# Reading the interface between a minibinder and a DUF3006 protein

The target, a DUF3006 domain-containing protein from Alkalibacterium: MYAVLEEIENNLATLVLDTKDTPIIVPVTELPQPYQKGDVFVVEKRDQQWVVVSIDRDEKQKRLNENKSKRERLLKRSRRNESDS

The starting design, a 92-residue minibinder: SSEEFLEILKFAIGELEEILEGLKGPEFYAARRRARKMVKFVRKSADEFGAEDLKEIAKDIEEMLSSNLVEPVNLVKFLKREIEKAAKKLEQ

Predicted structure:
């Protein structure tokens, strides 16, 4: 399961899961280093506790590339809708 | 009917305004959940009423929200603006 590092505060990391709207909180010591906001991690639930397994840089890059394409498409559609009036 | 679709768009604009306020404060995660639901609602409504451009915009925004790599506030602002343009065209 994937989670994205959204925020770091007071040595606690907020990870947002793909499958849940409620984030999980883990100590930054649980994160593979180096880490930064926006990194994608593989997480597992073990005995009612979330465990960070690994960082997945390929999944992050895939999402960034897909978002870039969507952003370009959105801007193109938006310009068309504006200029036709 | 186009009157029904206009009312749906006005409802969505109001909801997105509340969501934007929630994204600025301690209710951020609840507001993001509301945003995901509202974007899906807009996509489905645009599909039902044949508003293809708005449907595709909402679809891309829904997917970008799900990536968790794009600031929700920017996506919600963009969608609200596009809904306002669509609503304005329906009024004319």
């Amino acid at each position: 399961m994937y989670a994205v590092l959204e925020e770091i505060e007071n040595n606690l990391a907020t990870l947002v899961l793909d499958t849940k709207d409620t984030p999980i909180i883990v100590p930054v010591t649980e994160l593979p280093q180096p880490y930064q906001k926006g990194d994608v991690f593989v997480v597992e639930k073990r005995d009612q506790q979330w465990v960070v397994v690994s960082i997945d840089r390929d999944e992050k890059q895939k999402r960034l590339n897909e978002n870039k394409s969507k952003r370009e498409r959105l801007l193109k559609r938006s310009r068309r809708n504006e200029s036709d009036s | 009917s186009s009157e029904e679709f206009l009312e749906i768009l006005k409802f969505a604009i109001g909801e997105l305004e509340e969501i934007l306020e929630g994204l600025k404060g301690p209710e951020f995660y609840a507001a993001r959940r509301r945003a995901r639901k509202m974007v899906k609602f807009v996509r489905k409504s645009a599909d039902e009423f044949g508003a293809e451009d708005l449907k595709e915009i909402a679809k891309d925004i829904e997917e970008m929200l799900s990536s968790n790599l794009v600031e929700p506030v920017n996506l919600v602002k963009f969608l609200k603006r596009e809904i306002e343009k669509a609503a304005k065209k329906l009024e004319q």

The site has two parts. The target's strands and a nearby loop present V4, E6, V16, D21 and P23, which face binder helix 2 and the loop after helix 3. A helical stretch of the target, rich in basic residues such as R63, K70, R73 and R77 and carrying the hydrophobic L74, faces binder helices 3 and 4.

All structures and binding outcomes here are computed, and none is measured. Each mutant is built on and compared with the parent sequence, meaning the best design up to that point.

## Along the target helix and across to the strands

Suppose the binder takes S to L at position 66 and F to M at position 78. What happens to binding?

Prediction: Binding decreases, so the parent sequence stays. On binder helix 4, F78 lies against target L74 and S78, whereas M78 reaches only L74. Position 66 just grazes target D18 with either side chain. Losing the broad aromatic face is a plausible cause, though the two mutations are not separated.

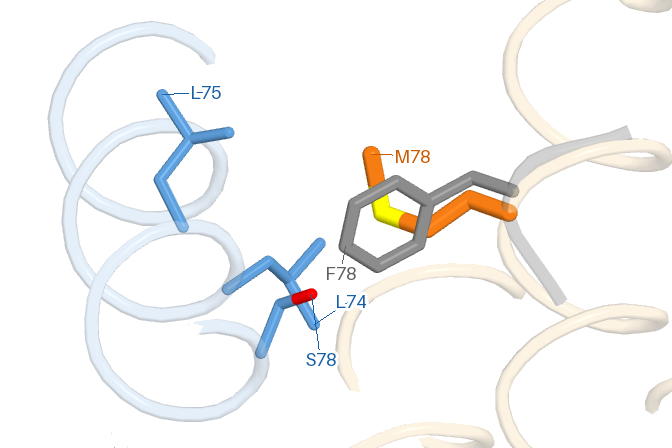
F to M at position 78 beside target L74, L75 and S78, with the old side chain in gray, the new one in orange and target residues in blue. These views use one predicted model apiece and draw its polar contacts as dashes; the text follows the consensus of the predictions, so the two can differ.

Would a mutant with Y to F at position 29, D to W at 53, I to L at 61 and E to S at 82 beat the parent sequence?

Prediction: Probably not; it falls far short, with no reliable placement on the target. In the parent, binder Y29 hydrogen-bonds to target E6, D53 forms salt bridges with target R77 and R80, I61 touches target L74, and E82 hydrogen-bonds to target S78 and N81. The mutations disturb both parts of the site, and no single one can be blamed.

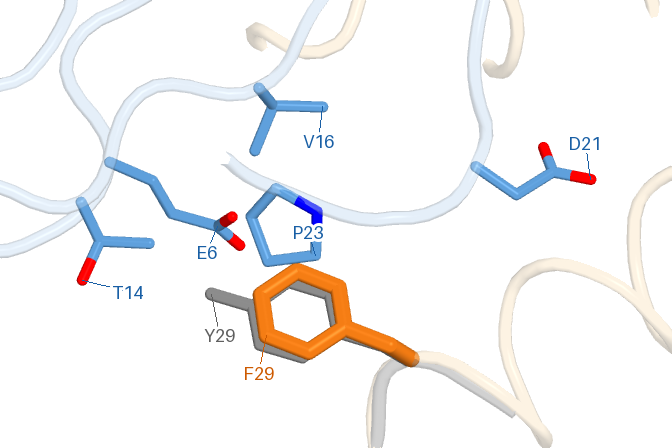
Y to F at position 29, laid onto the parent's pose, near target E6, V16 and P23.

Are F to Y at position 28 and K to R at position 89 predicted to strengthen or weaken binding?

Prediction: They strengthen it, and this mutant becomes the parent sequence. On binder helix 4, R89 keeps the lysine's hydrogen bond to the backbone of target N81 and also rests against that residue. Position 28, on helix 2, only brushes target E6 before and after. Arginine's broader tip may help, but the new tyrosine could also contribute.

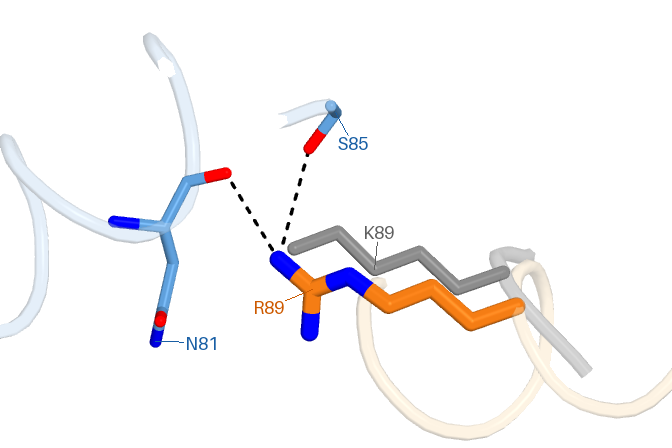
K to R at position 89, with target N81 and S85.

## The binder loop and its flanking helices

What happens to binding with F to L at position 41 and N to L at position 68?

Prediction: Binding decreases. Binder position 41 has no lasting contact with the target. In the binder loop, N68 sits on target V4 and V16, and leucine extends to target L17 and D18 as well. Nearby, the salt bridge to target D21 passes from binder R36 to R33. Added contact is no guarantee of improvement, and the contacts alone do not explain this loss.

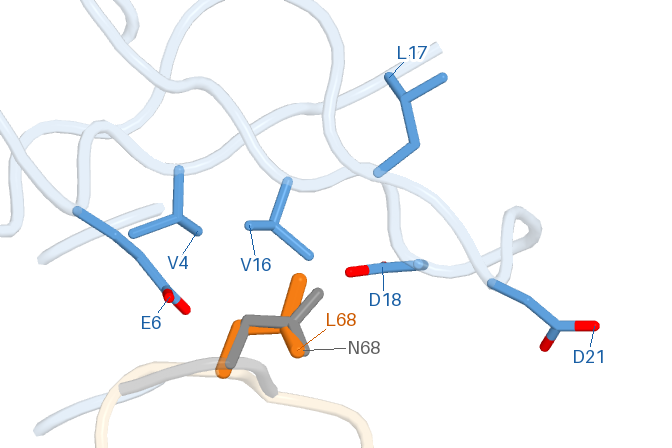
N to L at position 68, among target V4, V16, L17 and D18.

If R to H at position 36 and V to Q at position 70 are built in, does the mutant outdo its parent?

Prediction: Probably not; it binds far more weakly. R36 on binder helix 2 forms a salt bridge with target D21, while the shorter, mostly neutral histidine finds no stable partner. Binder Q70 lies against target N67 just as valine does. The lost charge pair is the likelier explanation, although a cost from glutamine remains possible.

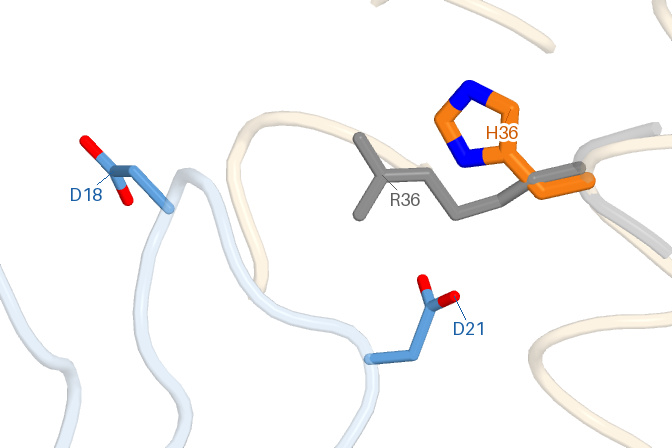
R to H at position 36, with target D18 and D21.

Do R to K at position 33, M to Q at 64, S to H at 67 and R to S at 81 strengthen or weaken binding?

Prediction: They weaken it greatly, leaving the bound arrangement uncertain. On the parent's helix 3, M64 nestles against target N67, K70 and R71, and S67 hydrogen-bonds with target R63 and N67. Binder R33 touches target D21, while R81 has no steady partner. A polar residue at 64 or a bulky one at 67 could spoil the close fit between helices.

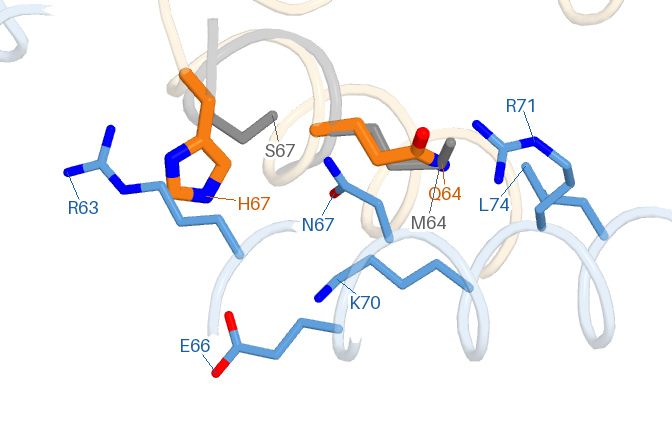
S to H at position 67 and M to Q at 64, laid onto the parent's pose, with target R63, N67, K70 and R71.

## Charged patches and the surfaces between them

Suppose the mutations are D to A at position 53, D to L at 60, M to E at 64 and R to Y at 89. How does binding respond?

Prediction: Binding decreases sharply, and no dependable complex emerges. The parent's D53 pairs with target R77 and R80, and its D60 with target R73; alanine and leucine cannot form such salt bridges. The mutant also puts a charge in place of binder M64 and replaces the arginine that meets target N81. Any of these could contribute.

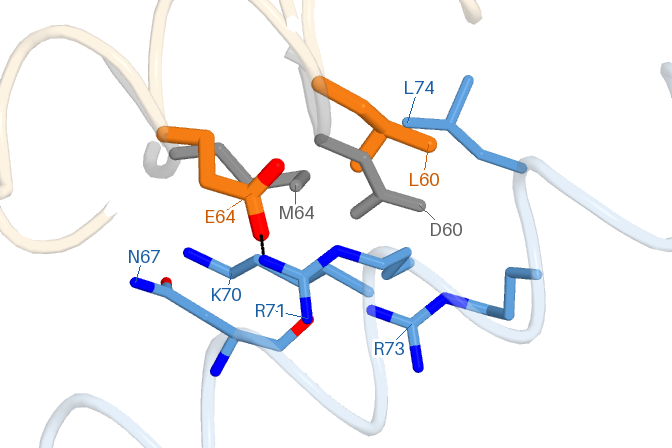
M to E at position 64 and D to L at 60, with target N67, K70, R73 and L74.

Would R to E at position 32 and R to G at position 89 give a better binder than the parent sequence?

Prediction: Probably not; it is far worse. Binder R32 forms a salt bridge with target E6, so glutamate sets one negative charge beside another. Binder G89 gives up the contact with target N81, and glycine tends to loosen helices. Binder R36 also loses target D21, and K85 loses its hydrogen bond to target S78. Both mutations plausibly hurt.

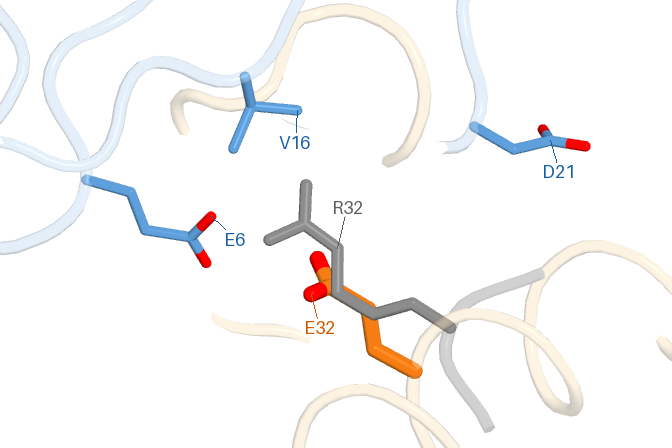
R to E at position 32, with target E6, V16 and D21.

Is binding expected to strengthen or weaken with I to E at position 57, S to T at 67, N to G at 68 and N to G at 74?

Prediction: It weakens greatly. Binder E57 still lies against target L74 and R77, and T67 keeps serine's hydrogen bonds. Binder G68, however, loses most of the packing on target V4 and V16. Binder position 74 stays off the interface. Lost loop packing, flexible glycines and a charge beside the target's leucine are all possible causes.

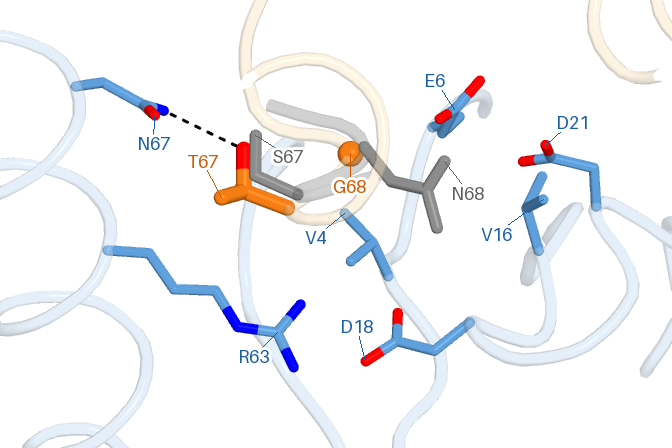
S to T at position 67 and N to G at 68, with target V4, V16, R63 and N67.

What happens to binding with L to A at position 20, R to E at 33, D to S at 53 and S to T at 67?

Prediction: Binding stays about the same, and the parent sequence is kept. Binder E33 still touches target D21 despite their like charges, and S53 loses the salt bridges to target R77 and R80. Meanwhile, binder T67 adds packing against target N67, and Y28 gains a hydrogen bond to target E6. Position 20 makes no steady contact. Either the losses are mild or the gains offset them.

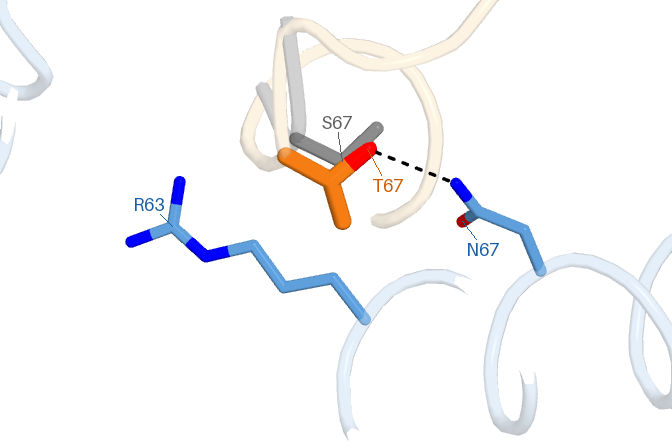
S to T at position 67, with target R63 and N67.

Would a mutant carrying R to Y at position 33, E to Y at 63, N to Y at 68 and R to G at 89 beat its parent?

Prediction: Probably not; it trails by a wide margin. Binder Y33 spreads over target T19, K20 and D21, and Y68 stays on target V4 and V16. But binder Y63 loses the salt bridge to target K70, and G89 lets go of target N81. Salt bridges to target D21 and R80 also disappear. Extra aromatic surface appears not to compensate for the lost polar contacts.

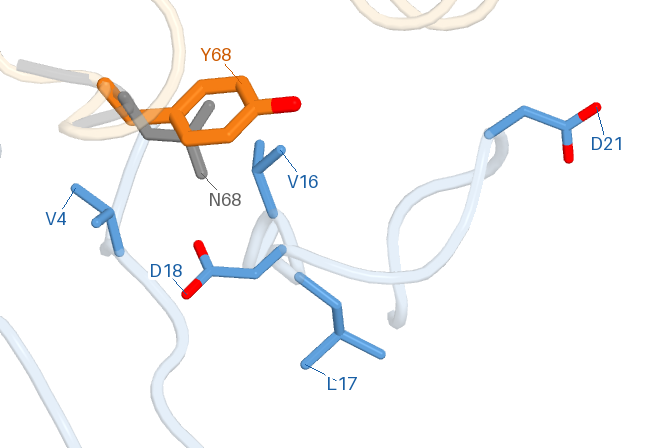
N to Y at position 68, among target V4, V16, D18 and D21.

## Binder helix 3 against the target helix

Do M to V at position 64 and E to N at position 82 strengthen or weaken binding?

Prediction: They weaken it greatly, and the binder cannot be placed with confidence. Valine is hydrophobic, but short and branched, so it may not fill the space methionine occupies along target N67, K70 and R71. Shortening binder E82 may also cost its hydrogen bonds to target S78 and N81.

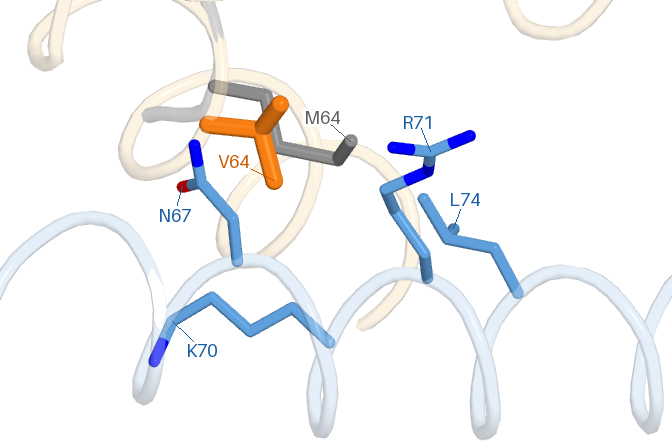
M to V at position 64, with target N67, K70, R71 and L74.

Suppose the binder takes R to N at position 32, M to S at 64, N to H at 68 and L to V at 69. What happens to binding?

Prediction: Binding decreases steeply, with no trustworthy docked structure. All four original residues touch the target: binder R32 pairs with target E6, M64 meets the target helix, and N68 covers target V4 and V16. Binder L69 links both parts of the site through target V4, G38, R63 and L64. Their separate contributions cannot be untangled here.

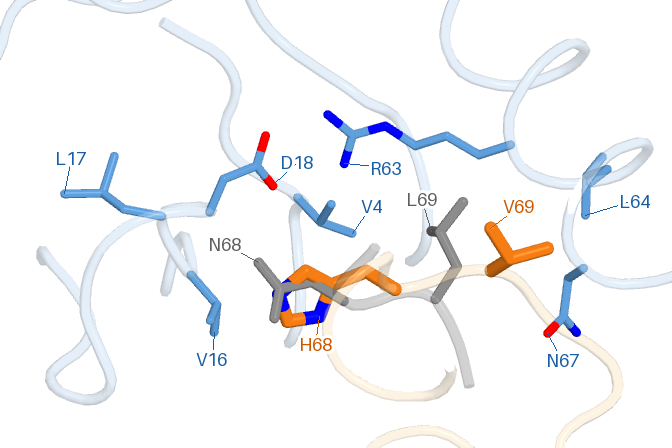
L to V at position 69 and N to H at 68, with target V4, V16, R63 and L64.

If M to S at position 64 comes with R to L at position 81, does the mutant outperform the parent sequence?

Prediction: Probably not; it is far weaker, and its position on the target is unresolved. Binder R81 has no lasting target contact in this parent, which points toward position 64. Serine is probably too small and polar to replace methionine against the long side chains of target K70 and R71.

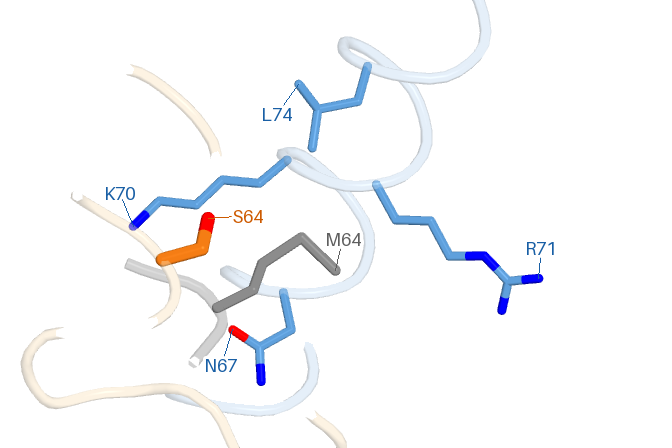
M to S at position 64, with target N67, K70, R71 and L74.

Are K to L at position 44, I to M at 57, S to A at 66 and E to D at 71 expected to strengthen or weaken binding?

Prediction: They strengthen it, and all four pass into the new parent sequence. Binder M57 rests on target L74 and R77, as isoleucine does. Position 66 still only skims target D18, while 44 and 71 make no steady contact. The unchanged partners do not explain the gain. Flexible methionine may fit more comfortably, or alanine may stabilize helix 3, but neither is tested alone.

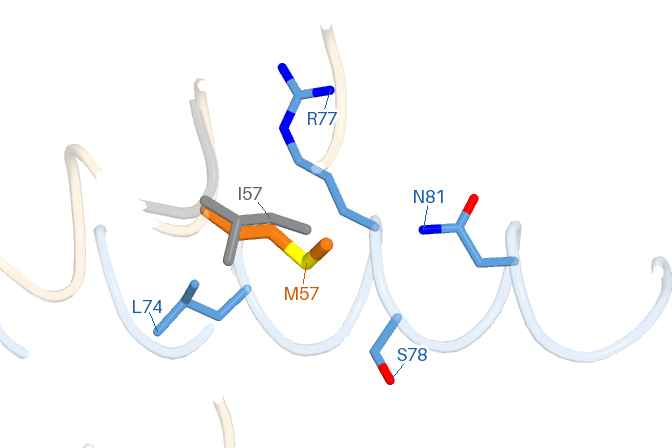
I to M at position 57, with target L74, R77, S78 and N81.

## The strand face and the far end of the target helix

What happens to binding with Y to N at position 29 and R to H at position 33?

Prediction: Binding decreases. Binder N29 keeps touching target P23 but loses tyrosine's packing and hydrogen bond with target E6. Binder H33 stays against target D21 and adds a hydrogen bond to it. The shorter reach at position 29 seems the more likely cost.

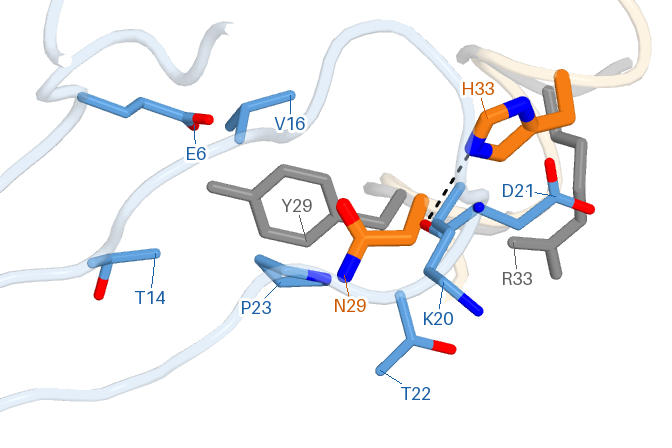
Y to N at position 29 and R to H at 33, with target E6, D21 and P23.

Would D to S at position 53 and K to R at position 85 beat the parent sequence?

Prediction: Probably not; they are about even, so the parent stays. Binder S53 exchanges the salt bridges with target R77 and R80 for a hydrogen bond to target N81. Binder R85 preserves lysine's hydrogen bonds to target S78 and its packing on target E82. The bridges from position 53 again look dispensable, perhaps because water competes for them.

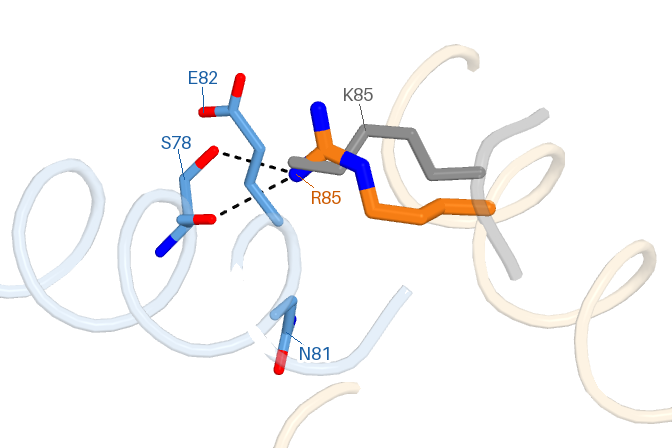
K to R at position 85, with target S78, N81 and E82.

Do S to T at position 67 and N to F at position 68 strengthen or weaken binding?

Prediction: They weaken it greatly. Binder T67 keeps its hydrogen bonds, and F68 reaches beyond target V4 and V16 to D18 and D21. Around them, binder R32 switches from target E6 to D21, and L69 loses target V4. Since threonine also appears in an earlier mutant that matches its parent, the ring is the stronger suspect, possibly because it crowds its neighbors.

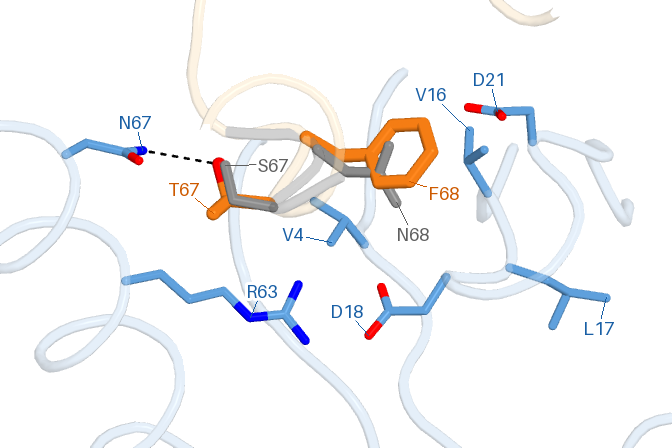
N to F at position 68 and S to T at 67, with target V4, V16, D18, D21, R63 and N67.

Suppose the mutations are D to Y at position 53 and K to S at position 85. How does binding respond?

Prediction: Binding decreases. Binder Y53 leans on target R77 and N81 without forming salt bridges, and binder E56 and M57 both lose touch with R77. Binder S85 no longer holds target S78 or E82. Because serine at 53 seems tolerated, tyrosine's bulk or the shortened side chain at 85 is a likelier cause than the missing aspartate charge.

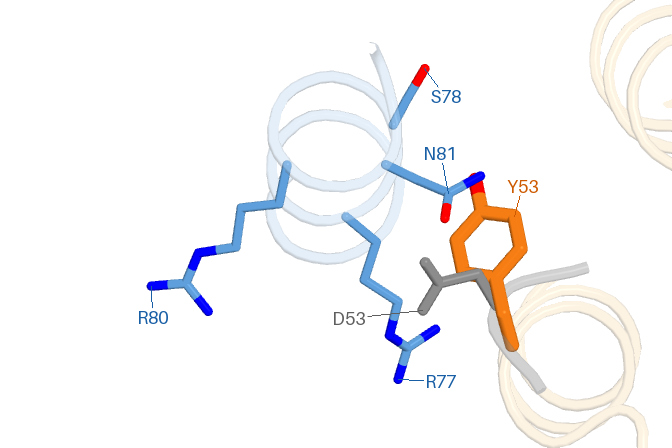
D to Y at position 53, with target R77, S78, R80 and N81.

## The whole interface

The best design overall: SSEEFLEILKFAIGELEEILEGLKGPEYYAARRRARKMVKFVRLSADEFGAEDLKEMAKDIEEMLASNLVDPVNLVKFLKREIEKAAKRLEQ

It carries F to Y at position 28, K to L at 44, I to M at 57, S to A at 66, E to D at 71 and K to R at 89. It is predicted to bind far better than the starting design, with a confidently modelled interface. In this model, binder R81 forms a salt bridge with target E82, while R89 no longer shows a steady contact with target N81.

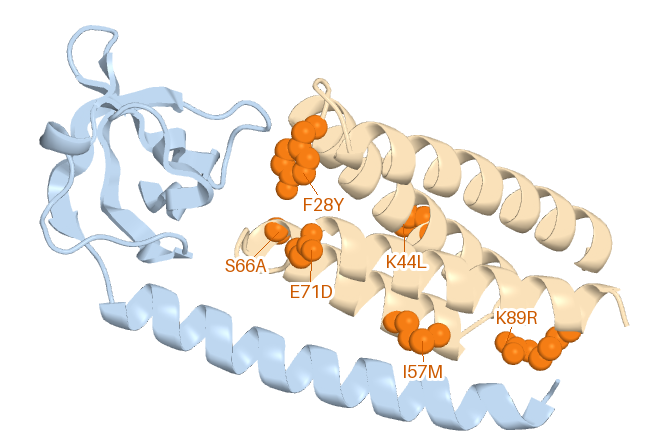
The whole final complex, with the target in pale blue, the binder in pale orange and side chains that differ from the start as orange spheres.

Against the target helix, the predictions favor substantial hydrophobic side chains: binder M57, I61 and F78 around target L74, and M64 along target N67 and K70. Every mutant that replaces M64 fares far worse, although each carries other mutations too. Acidic binder D60 and E63 complement target R73 and K70. A long basic residue suits binder position 85, arginine is the favored option at 89, and 53 accepts serine as well as aspartate.

On the strand side, the predictions favor binder Y29 and R32 facing target E6, and keeping R36 near target D21. The binder loop does best with a compact asparagine at 68 and leucine at 69, preceded by a small hydrogen-bonding residue at 67.

The predictions argue against shortening M64 or making it polar, placing an acid at binder position 32, putting glycine at 68 or 89, and enlarging 68 simply to touch more of the target. They favor modest changes that leave the central packing and its neighboring charge pairs in place.